# The binder surface facing BRE1A: a worked review

The target is the E3 ubiquitin-protein ligase BRE1A, a RING-type enzyme known for attaching ubiquitin to a histone; the chain shown may be a single domain of it. The binder is a nanobody. All structures and binding outcomes here are computed, and none has been measured at the bench. Residues are numbered sequentially along each chain shown, not by an antibody scheme.

Target sequence: GPLGSDEILMEEIKDYKARLTCPCCNMRKKDAVLTKCFHVFCFECVKTRYDTRQRKCPKCNAAFGANDFHRIYIG

Starting design: QVKLEESGGGLVQAGGSLRLSCAASERTIRKYPVAWFRQAPGAEREFVAVIGGLVLWTYYADSVKGRFTISRDNAKVTVYLQMNNLKREDTAVYFCAVIKRGNSGDPSRIILYWGQGTQVTVSS

The modelled starting design sits on the target with two framework residues and two of its loops. Binder F37 and F47 (framework), V50 (CDR2) and I99 (CDR3) all gather around the target's F38. Further along CDR2, L54 and V55 lie against the target's R19, with V55 also reaching L20 and I74. W57 covers V33, V40, I72 and I74, while Y59 rests on V33, T35 and H70 and hydrogen-bonds to H70. In CDR3, I110 touches C37, and the backbones of G102 and G105 hydrogen-bond to H39 and C60.

Each variant below is compared with the working design, the best one so far.

## CDR2 at the F38 patch, and the outer loops

Does the V50K, L56A double substitution in CDR2 impair binding of this binder to the target?

Prediction: Yes, binding is expected to be impaired, and the working design stays as it is. V50 begins against the target's F38, and L56 makes only light contact with Y73, I74 and G75. The model gives no reliable placement for K50 or A56, so their new contacts cannot be read. A plausible inference is that a charged lysine suits the aromatic F38 less well than valine does, but the pair is not separated.

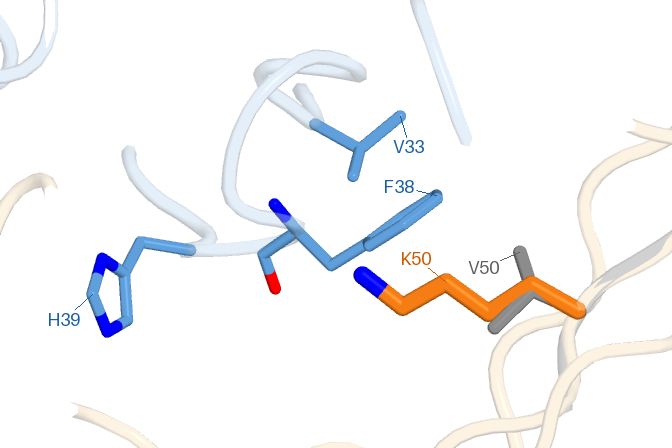
Close-up of V50K laid onto the earlier design's pose, with the old side chain gray, the new one orange, and target residues V33, F38 and H39 blue. The close-ups each come from a single predicted structure, whose polar contacts are dashed; the text counts only contacts that most of the models share.

State whether the Y32R, N103P, G105P combination, one substitution in CDR1 and two in CDR3, is favourable or unfavourable for binding.

Prediction: Neither; it looks neutral, and it is not carried forward. Position 32 has no steady target contact before or after. N103 loses a light touch on the target's K59 and C60, and G105 loses its backbone hydrogen bond to C60. Perhaps these CDR3 contacts contribute little, although one substitution could be masking another.

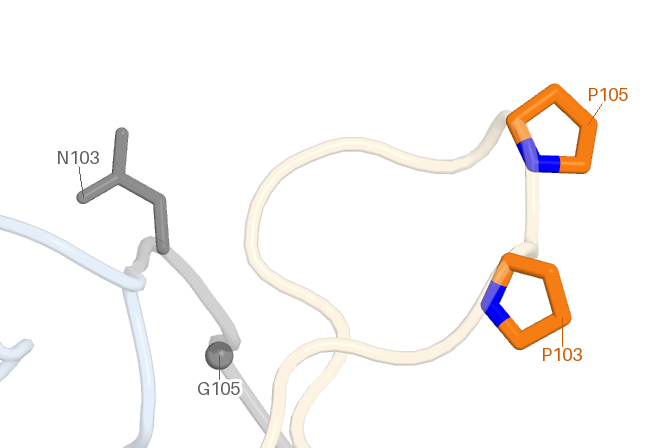
Close-up of G105P and N103P, with the old binder laid onto the new pose; no target residue is close enough to be drawn.

## Position 54 and the CDR3 tip

How does the L54A, R101D pair, one substitution in CDR2 and one in CDR3, change affinity for the target?

Prediction: It probably raises it, and both substitutions enter the working design. L54 lies against the target's R19; A54 only grazes it. R101 has no steady partner, whereas D101 forms a salt bridge with the target's K59, and the neighbouring K100 gains a backbone hydrogen bond to H39. The likely reason is charge: an acid replaces a base opposite a lysine. Still, the two substitutions arrive together, so neither can claim the gain.

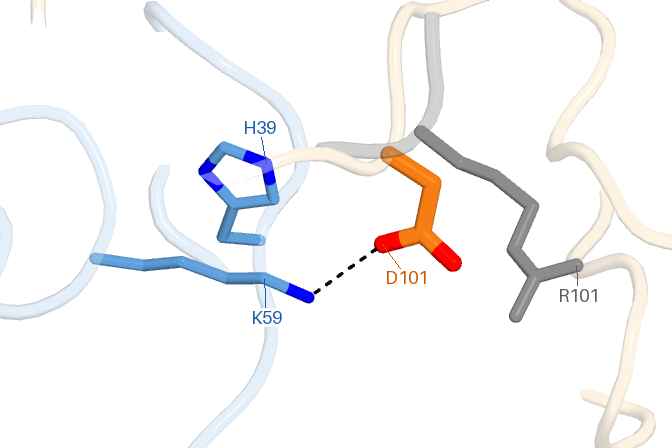
Close-up of R101D with target residues H39 and K59.

Following A54E in CDR2 and K100L in CDR3, how does the binder compare with the working design in its binding to the target?

Prediction: It is expected to bind comparably, and A54 and K100 remain. E54 rests against the target's R19, which A54 hardly reaches. Elsewhere, K100's backbone hydrogen bond to H39 disappears while D101 gains a hydrogen bond to that same histidine, and N103 and P107 let go of K59 and A62. These gains and losses may offset one another.

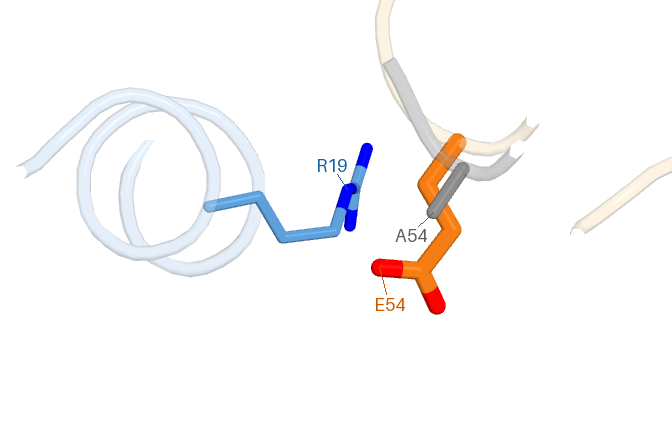
Close-up of A54E with target residue R19.

Should I prioritize D101I, in CDR3, when choosing which binders to make?

Prediction: No, deprioritize it; binding is predicted to fall, and D101 stays. This substitution is tested alone, so the result belongs to position 101. D101 holds a salt bridge with the target's K59; I101 has no steady target contact, and K100's backbone hydrogen bond to H39 goes too. The inference is simple: isoleucine has no charge to pair with lysine.

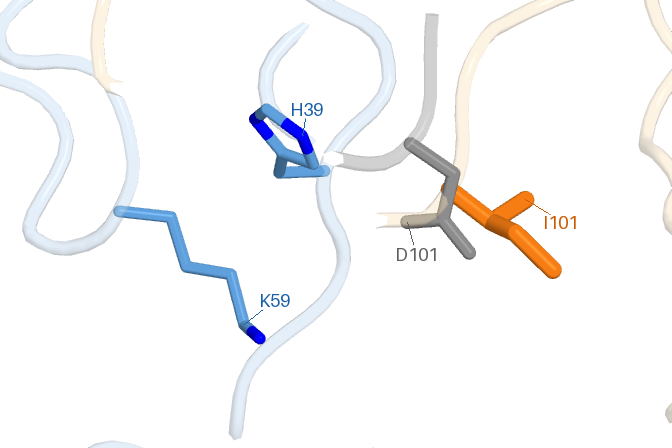
Close-up of D101I with target residues H39 and K59.

## The CDR2 ridge and its CDR3 neighbours

May I ask you to tell me whether the T58H, Y59L, I99L variant, with two substitutions in CDR2 and one in CDR3, binds the target less or more avidly than the working design?

Prediction: Less avidly, by the model's estimate, and none of the three is kept. Y59 touches the target's V33, T35, H70 and I72 and hydrogen-bonds to H70; L59 keeps only H70 and I72, without the hydrogen bond. H58 still just brushes I72, and L99 still meets F38. Contacts from F37, K100 and N103 are also lost. Leucine's nonpolar side chain cannot replace tyrosine's hydrogen bond, which may explain part of the drop.

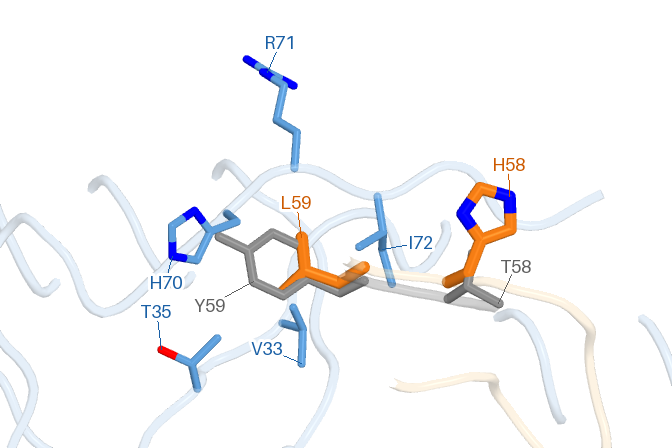
Close-up of Y59L and T58H with target residues V33, T35, H70, R71 and I72.

Does V55A, in CDR2, impair binding of this binder to the target?

Prediction: Yes, binding is predicted to be impaired, and V55 stays. Here the substitution stands alone. V55 reaches the target's R19, L20 and I74, while A55 has no steady target contact. N103 and P107 in CDR3 also lose their touches on K59 and A62. Alanine is probably too small to replace valine's contacts.

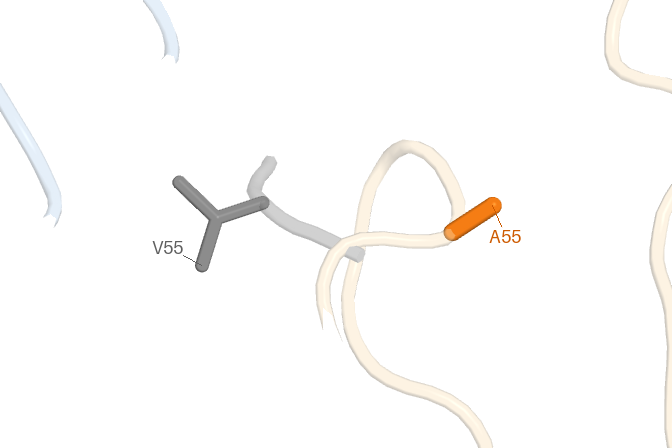
Close-up of V55A, with the old binder laid onto the new pose; no target residue is close enough to be drawn.

State whether V55Q in CDR2 together with I110W in CDR3 is favourable or unfavourable for binding.

Prediction: Unfavourable, by a large predicted margin; the working design is unchanged. V55 starts against R19, L20 and I74 of the target, and I110 against C37. The modelled placement of Q55 and W110 is too uncertain to interpret. A polar side chain at 55 and a much bulkier one at 110 may both fit poorly, but the pair cannot say which matters more.

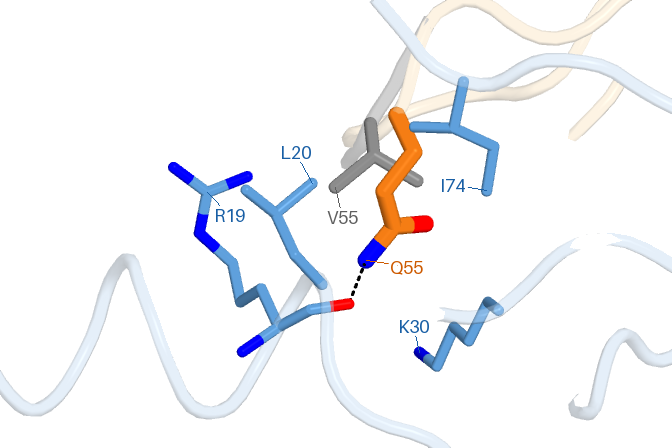
Close-up of V55Q with target residues R19, L20, K30 and I74.

## The far side of CDR3

How does the N103P, S108R pair in CDR3 change affinity for the target?

Prediction: It probably raises it, and both substitutions join the working design. N103 gives up its contact with the target's K59, and neither P103 nor R108 shows a steady contact of its own. D101 gains a hydrogen bond to H39, while K100's backbone bond to H39 and P107's touch on A62 are lost. The improvement may run through D101, but the contacts do not settle this, nor which substitution is responsible.

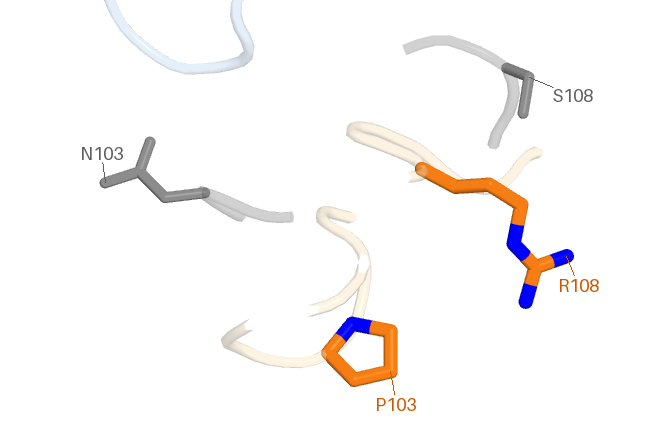
Close-up of N103P and S108R, with the old binder laid onto the new pose; no target residue is close enough to be drawn.

Following P107D, also in CDR3, how does the binder compare with the working design in its binding to the target?

Prediction: It is expected to bind better, and D107 is carried forward. As the only substitution, it owns the result. Yet neither P107 nor D107 has a steady target contact, and no other contact is seen to change. The substitution swaps a rigid, nonpolar residue for a charged one, but the contacts leave the gain unexplained.

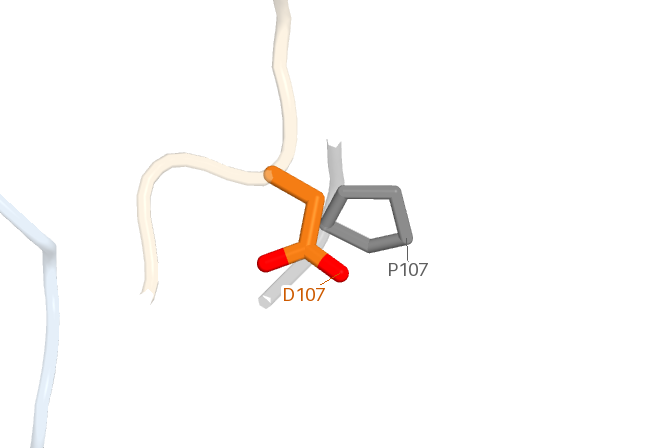
Close-up of P107D; no target residue is close enough to be drawn.

Should I prioritize the T58P, Y59V, R108Y variant, which changes two CDR2 residues and one in CDR3, when choosing which binders to make?

Prediction: No, deprioritize it; binding is predicted to fall sharply, and all three existing residues stay. Y59 begins with contacts to V33, T35, H70 and I72 of the target and a hydrogen bond to H70. T58 grazes I72, and R108 lightly touches K59 and C60. The new side chains have no trustworthy modelled position. Valine cannot supply a side-chain hydrogen bond, a likely handicap at 59, though the other two changes may share the blame.

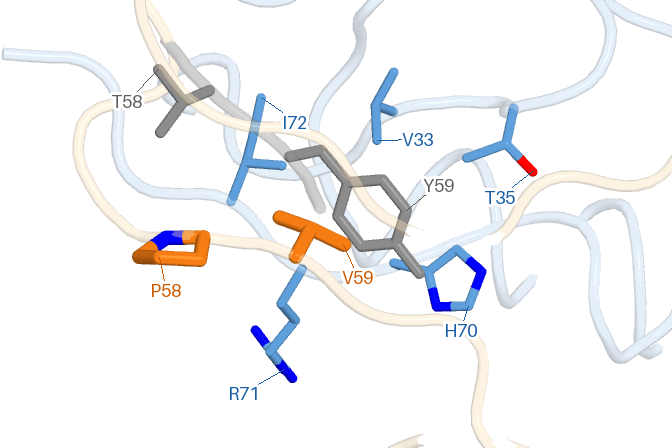
Close-up of Y59V and T58P with target residues V33, T35, H70, R71 and I72.

## CDR1, position 55 and CDR3

May I ask you to tell me whether the I29V, V55I variant, with one substitution in CDR1 and one in CDR2, binds the target less or more avidly than the working design?

Prediction: Equally avidly, as far as the model can tell, and neither is adopted. Position 29 has no steady target contact with either residue. I55 touches the target's R19, L20 and I74, just as V55 does. The likely reason is similarity: both substitutions exchange one branched, nonpolar side chain for another.

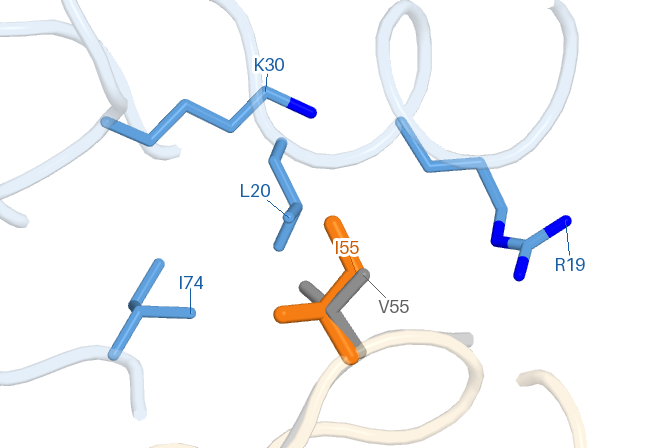
Close-up of V55I with target residues R19, L20, K30 and I74.

Does the V34M, V55I, D101P combination, spread over CDR1, CDR2 and CDR3, impair binding of this binder to the target?

Prediction: Yes, the predicted loss is large, and nothing is carried forward. Position 34 has no steady target contact in either version. I55 keeps R19 and L20 but meets K30 instead of I74. D101's salt bridge with K59 and hydrogen bond to H39 both disappear, and P101 has no steady contact to put in their place. The missing negative charge is a reasonable suspect, though not an isolated one.

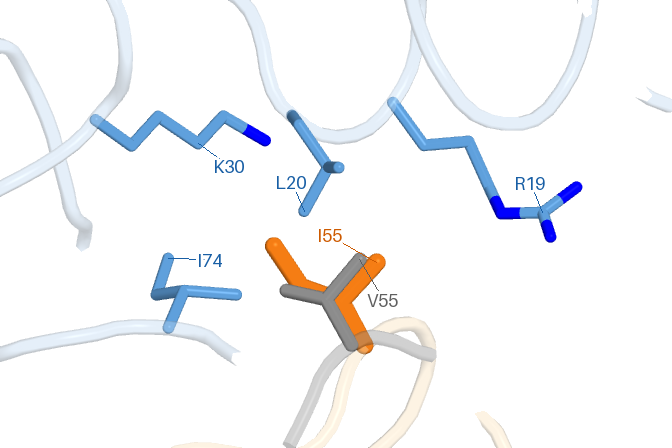
Close-up of V55I with target residues R19, L20, K30 and I74.

State whether V55I in CDR2, combined with P103N and G105P in CDR3, is favourable or unfavourable for binding.

Prediction: Favourable, and all three enter the working design, which returns position 103 to its original asparagine. I55 holds the same target residues as V55: R19, L20 and I74. Neither 103 nor 105 has a steady target contact before or after. The contacts therefore do not explain the predicted gain, and it cannot be assigned to any one substitution.

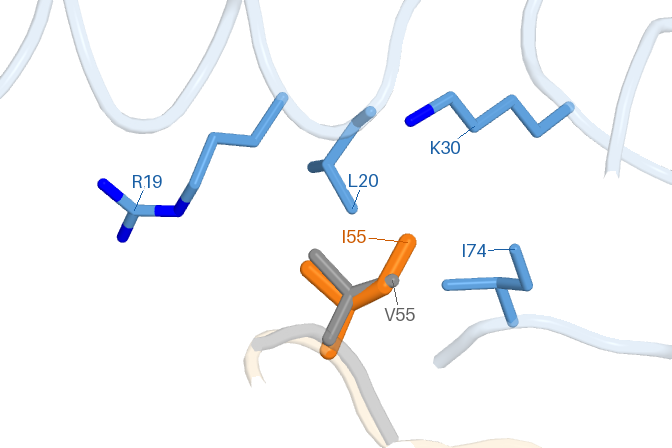
Close-up of V55I with target residues R19, L20, K30 and I74.

## CDR3 against C37, F38 and H39

How does the I99D, D101H pair in CDR3 change affinity for the target?

Prediction: It probably lowers it a great deal, and I99 and D101 stay. I99 sits on the target's F38; D99 leaves it and only skims C37 and H39. H101 has neither the salt bridge with K59 nor the hydrogen bond to H39. Binder residues P33 and A35 move onto F38, and I110 onto K36, without rescuing the prediction. Plausibly, an acid suits the nonpolar F38 poorly, and losing the acid at 101 adds to the cost.

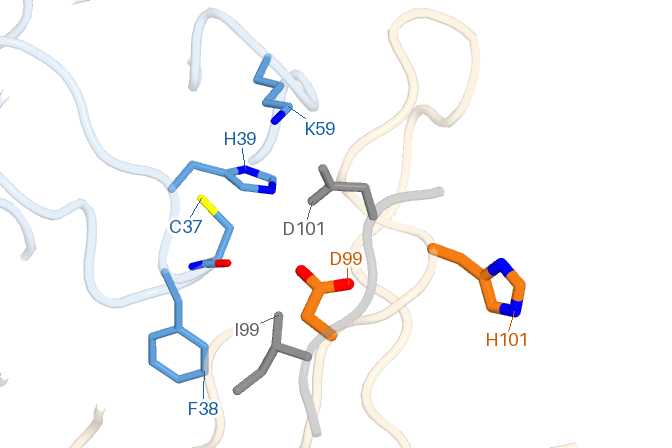
Close-up of D101H and I99D with target residues C37, F38, H39 and K59.

Following I99G and I110F, both in CDR3, how does the binder compare with the working design in its binding to the target?

Prediction: It is expected to bind worse, and both isoleucines remain. G99 loses the contact with F38, while F110 keeps C37 and adds H39 and C60. P33 and A35 again shift onto F38. Glycine has no side chain to offer F38, and the extra reach of F110 may not compensate, although the two effects are not separated.

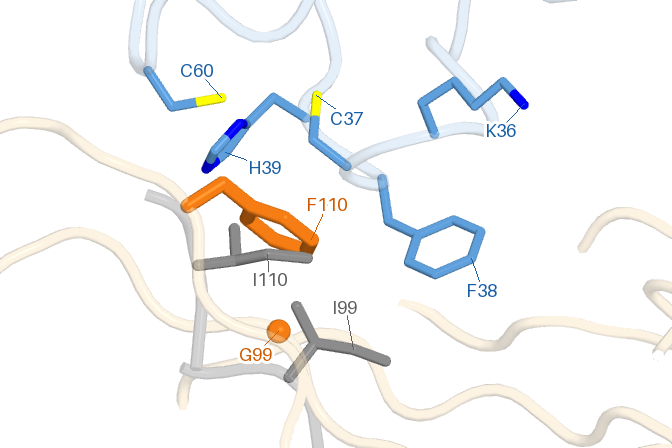
Close-up of I110F and I99G with target residues K36, C37, F38, H39 and C60.

## CDR2 and position 101

Should I prioritize the V50H, T58I pair in CDR2 when choosing which binders to make?

Prediction: No, deprioritize it; a large fall in binding is predicted, and V50 and T58 stay. V50 rests on the target's F38, and T58 merely brushes I72. Neither new side chain can be placed reliably, so no replacement contacts can be described. The more polar histidine may suit the F38 patch less well than valine, but T58I could also contribute.

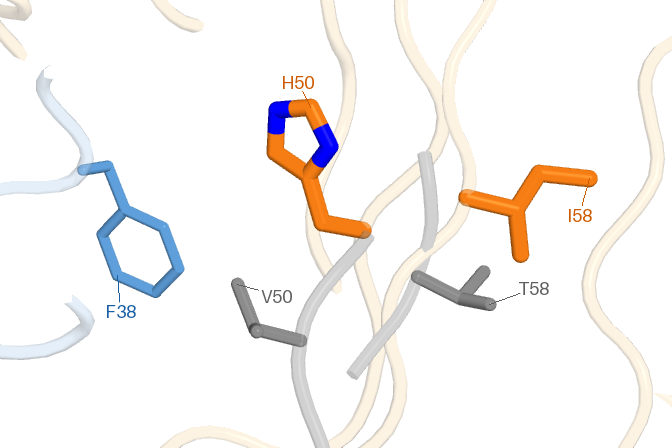
Close-up of V50H and T58I with target residue F38.

May I ask you to tell me whether the D101Y variant, changed only in CDR3, binds the target less or more avidly than the working design?

Prediction: Less avidly, the model suggests, and D101 is retained. Y101 is not idle: its side chain hydrogen-bonds to the backbone of the target's F38 and lies against H39. What it lacks is D101's salt bridge with K59 and hydrogen bond to H39. The natural inference is that new contacts do not make up for the lost negative charge.

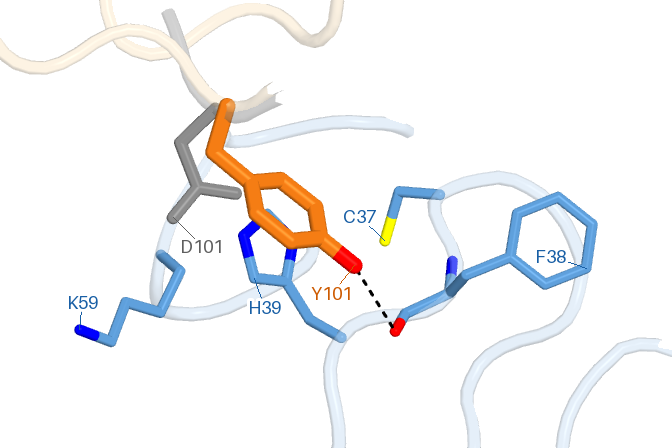
Close-up of D101Y with target residues C37, F38, H39 and K59.

Does the L56P, T58L, D101N combination, two substitutions in CDR2 and one in CDR3, impair binding of this binder to the target?

Prediction: Yes, severely by the model's reckoning, and none is adopted. P56 and L58 gain backbone hydrogen bonds to the target's G75 and Y73, and L58 also leans on G75. N101 hydrogen-bonds to the backbone of C37 and F38 and touches H39, but has no salt bridge with K59. F37 loses F38, and W57 loses I74. Asparagine is close to aspartate in size but uncharged, which may matter here; the CDR2 changes remain possible causes.

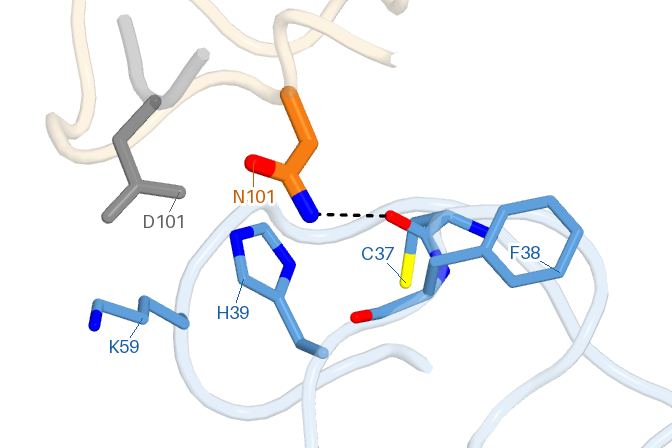
Close-up of D101N with target residues C37, F38, H39 and K59.

## The best design overall

The working design at this point is the best overall, and it is predicted to bind far better than the starting one. It differs from the start by L54A, V55I, R101D, G105P, P107D and S108R. Its modelled interface is confident, and R108 now rests on the target's C60.

Final design: QVKLEESGGGLVQAGGSLRLSCAASERTIRKYPVAWFRQAPGAEREFVAVIGGAILWTYYADSVKGRFTISRDNAKVTVYLQMNNLKREDTAVYFCAVIKDGNSPDDRRIILYWGQGTQVTVSS

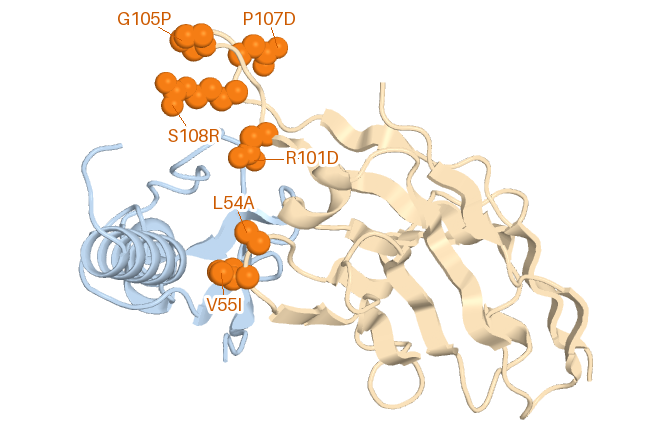
The whole final complex, with the target pale blue, the binder pale orange, and the side chains that differ from the start shown as orange spheres.

## What this target wants from a binder

The predictions favor a nonpolar cluster around the target's F38, an acid facing K59, and a well-filled CDR2 ridge.

The clearest lesson is at 101. Aspartate is favored there: isoleucine and tyrosine each lose predicted binding when tested alone, and proline, histidine and asparagine all appear in combinations that do much worse. Avoid giving up the negative charge, even for new hydrogen bonds.

Position 55 favors a branched, nonpolar side chain. Alanine fares worse alone, and glutamine does so in company. Valine and isoleucine both serve, and any advantage of isoleucine is unproven.

Around F38, keep V50 and I99. Lysine and histidine at 50, and aspartate, glycine and leucine at 99, appear only in losing combinations, so the advice is reasonable but not isolated. The same caution supports I110 over tryptophan or phenylalanine, and Y59, with its hydrogen bond to H70, over leucine or valine. L56 and T58 are also best left alone, since every combination that changes them does worse. F37, F47 and W57 make contacts in the final model but are never substituted.

Position 54 is more forgiving: alanine and glutamate look similar, so contact with R19 from there may be dispensable. In outer CDR3, D107 helps on its own for reasons the contacts do not show, while P105 and R108 are favored only as parts of combinations. Position 103 shows no clear preference between asparagine and proline.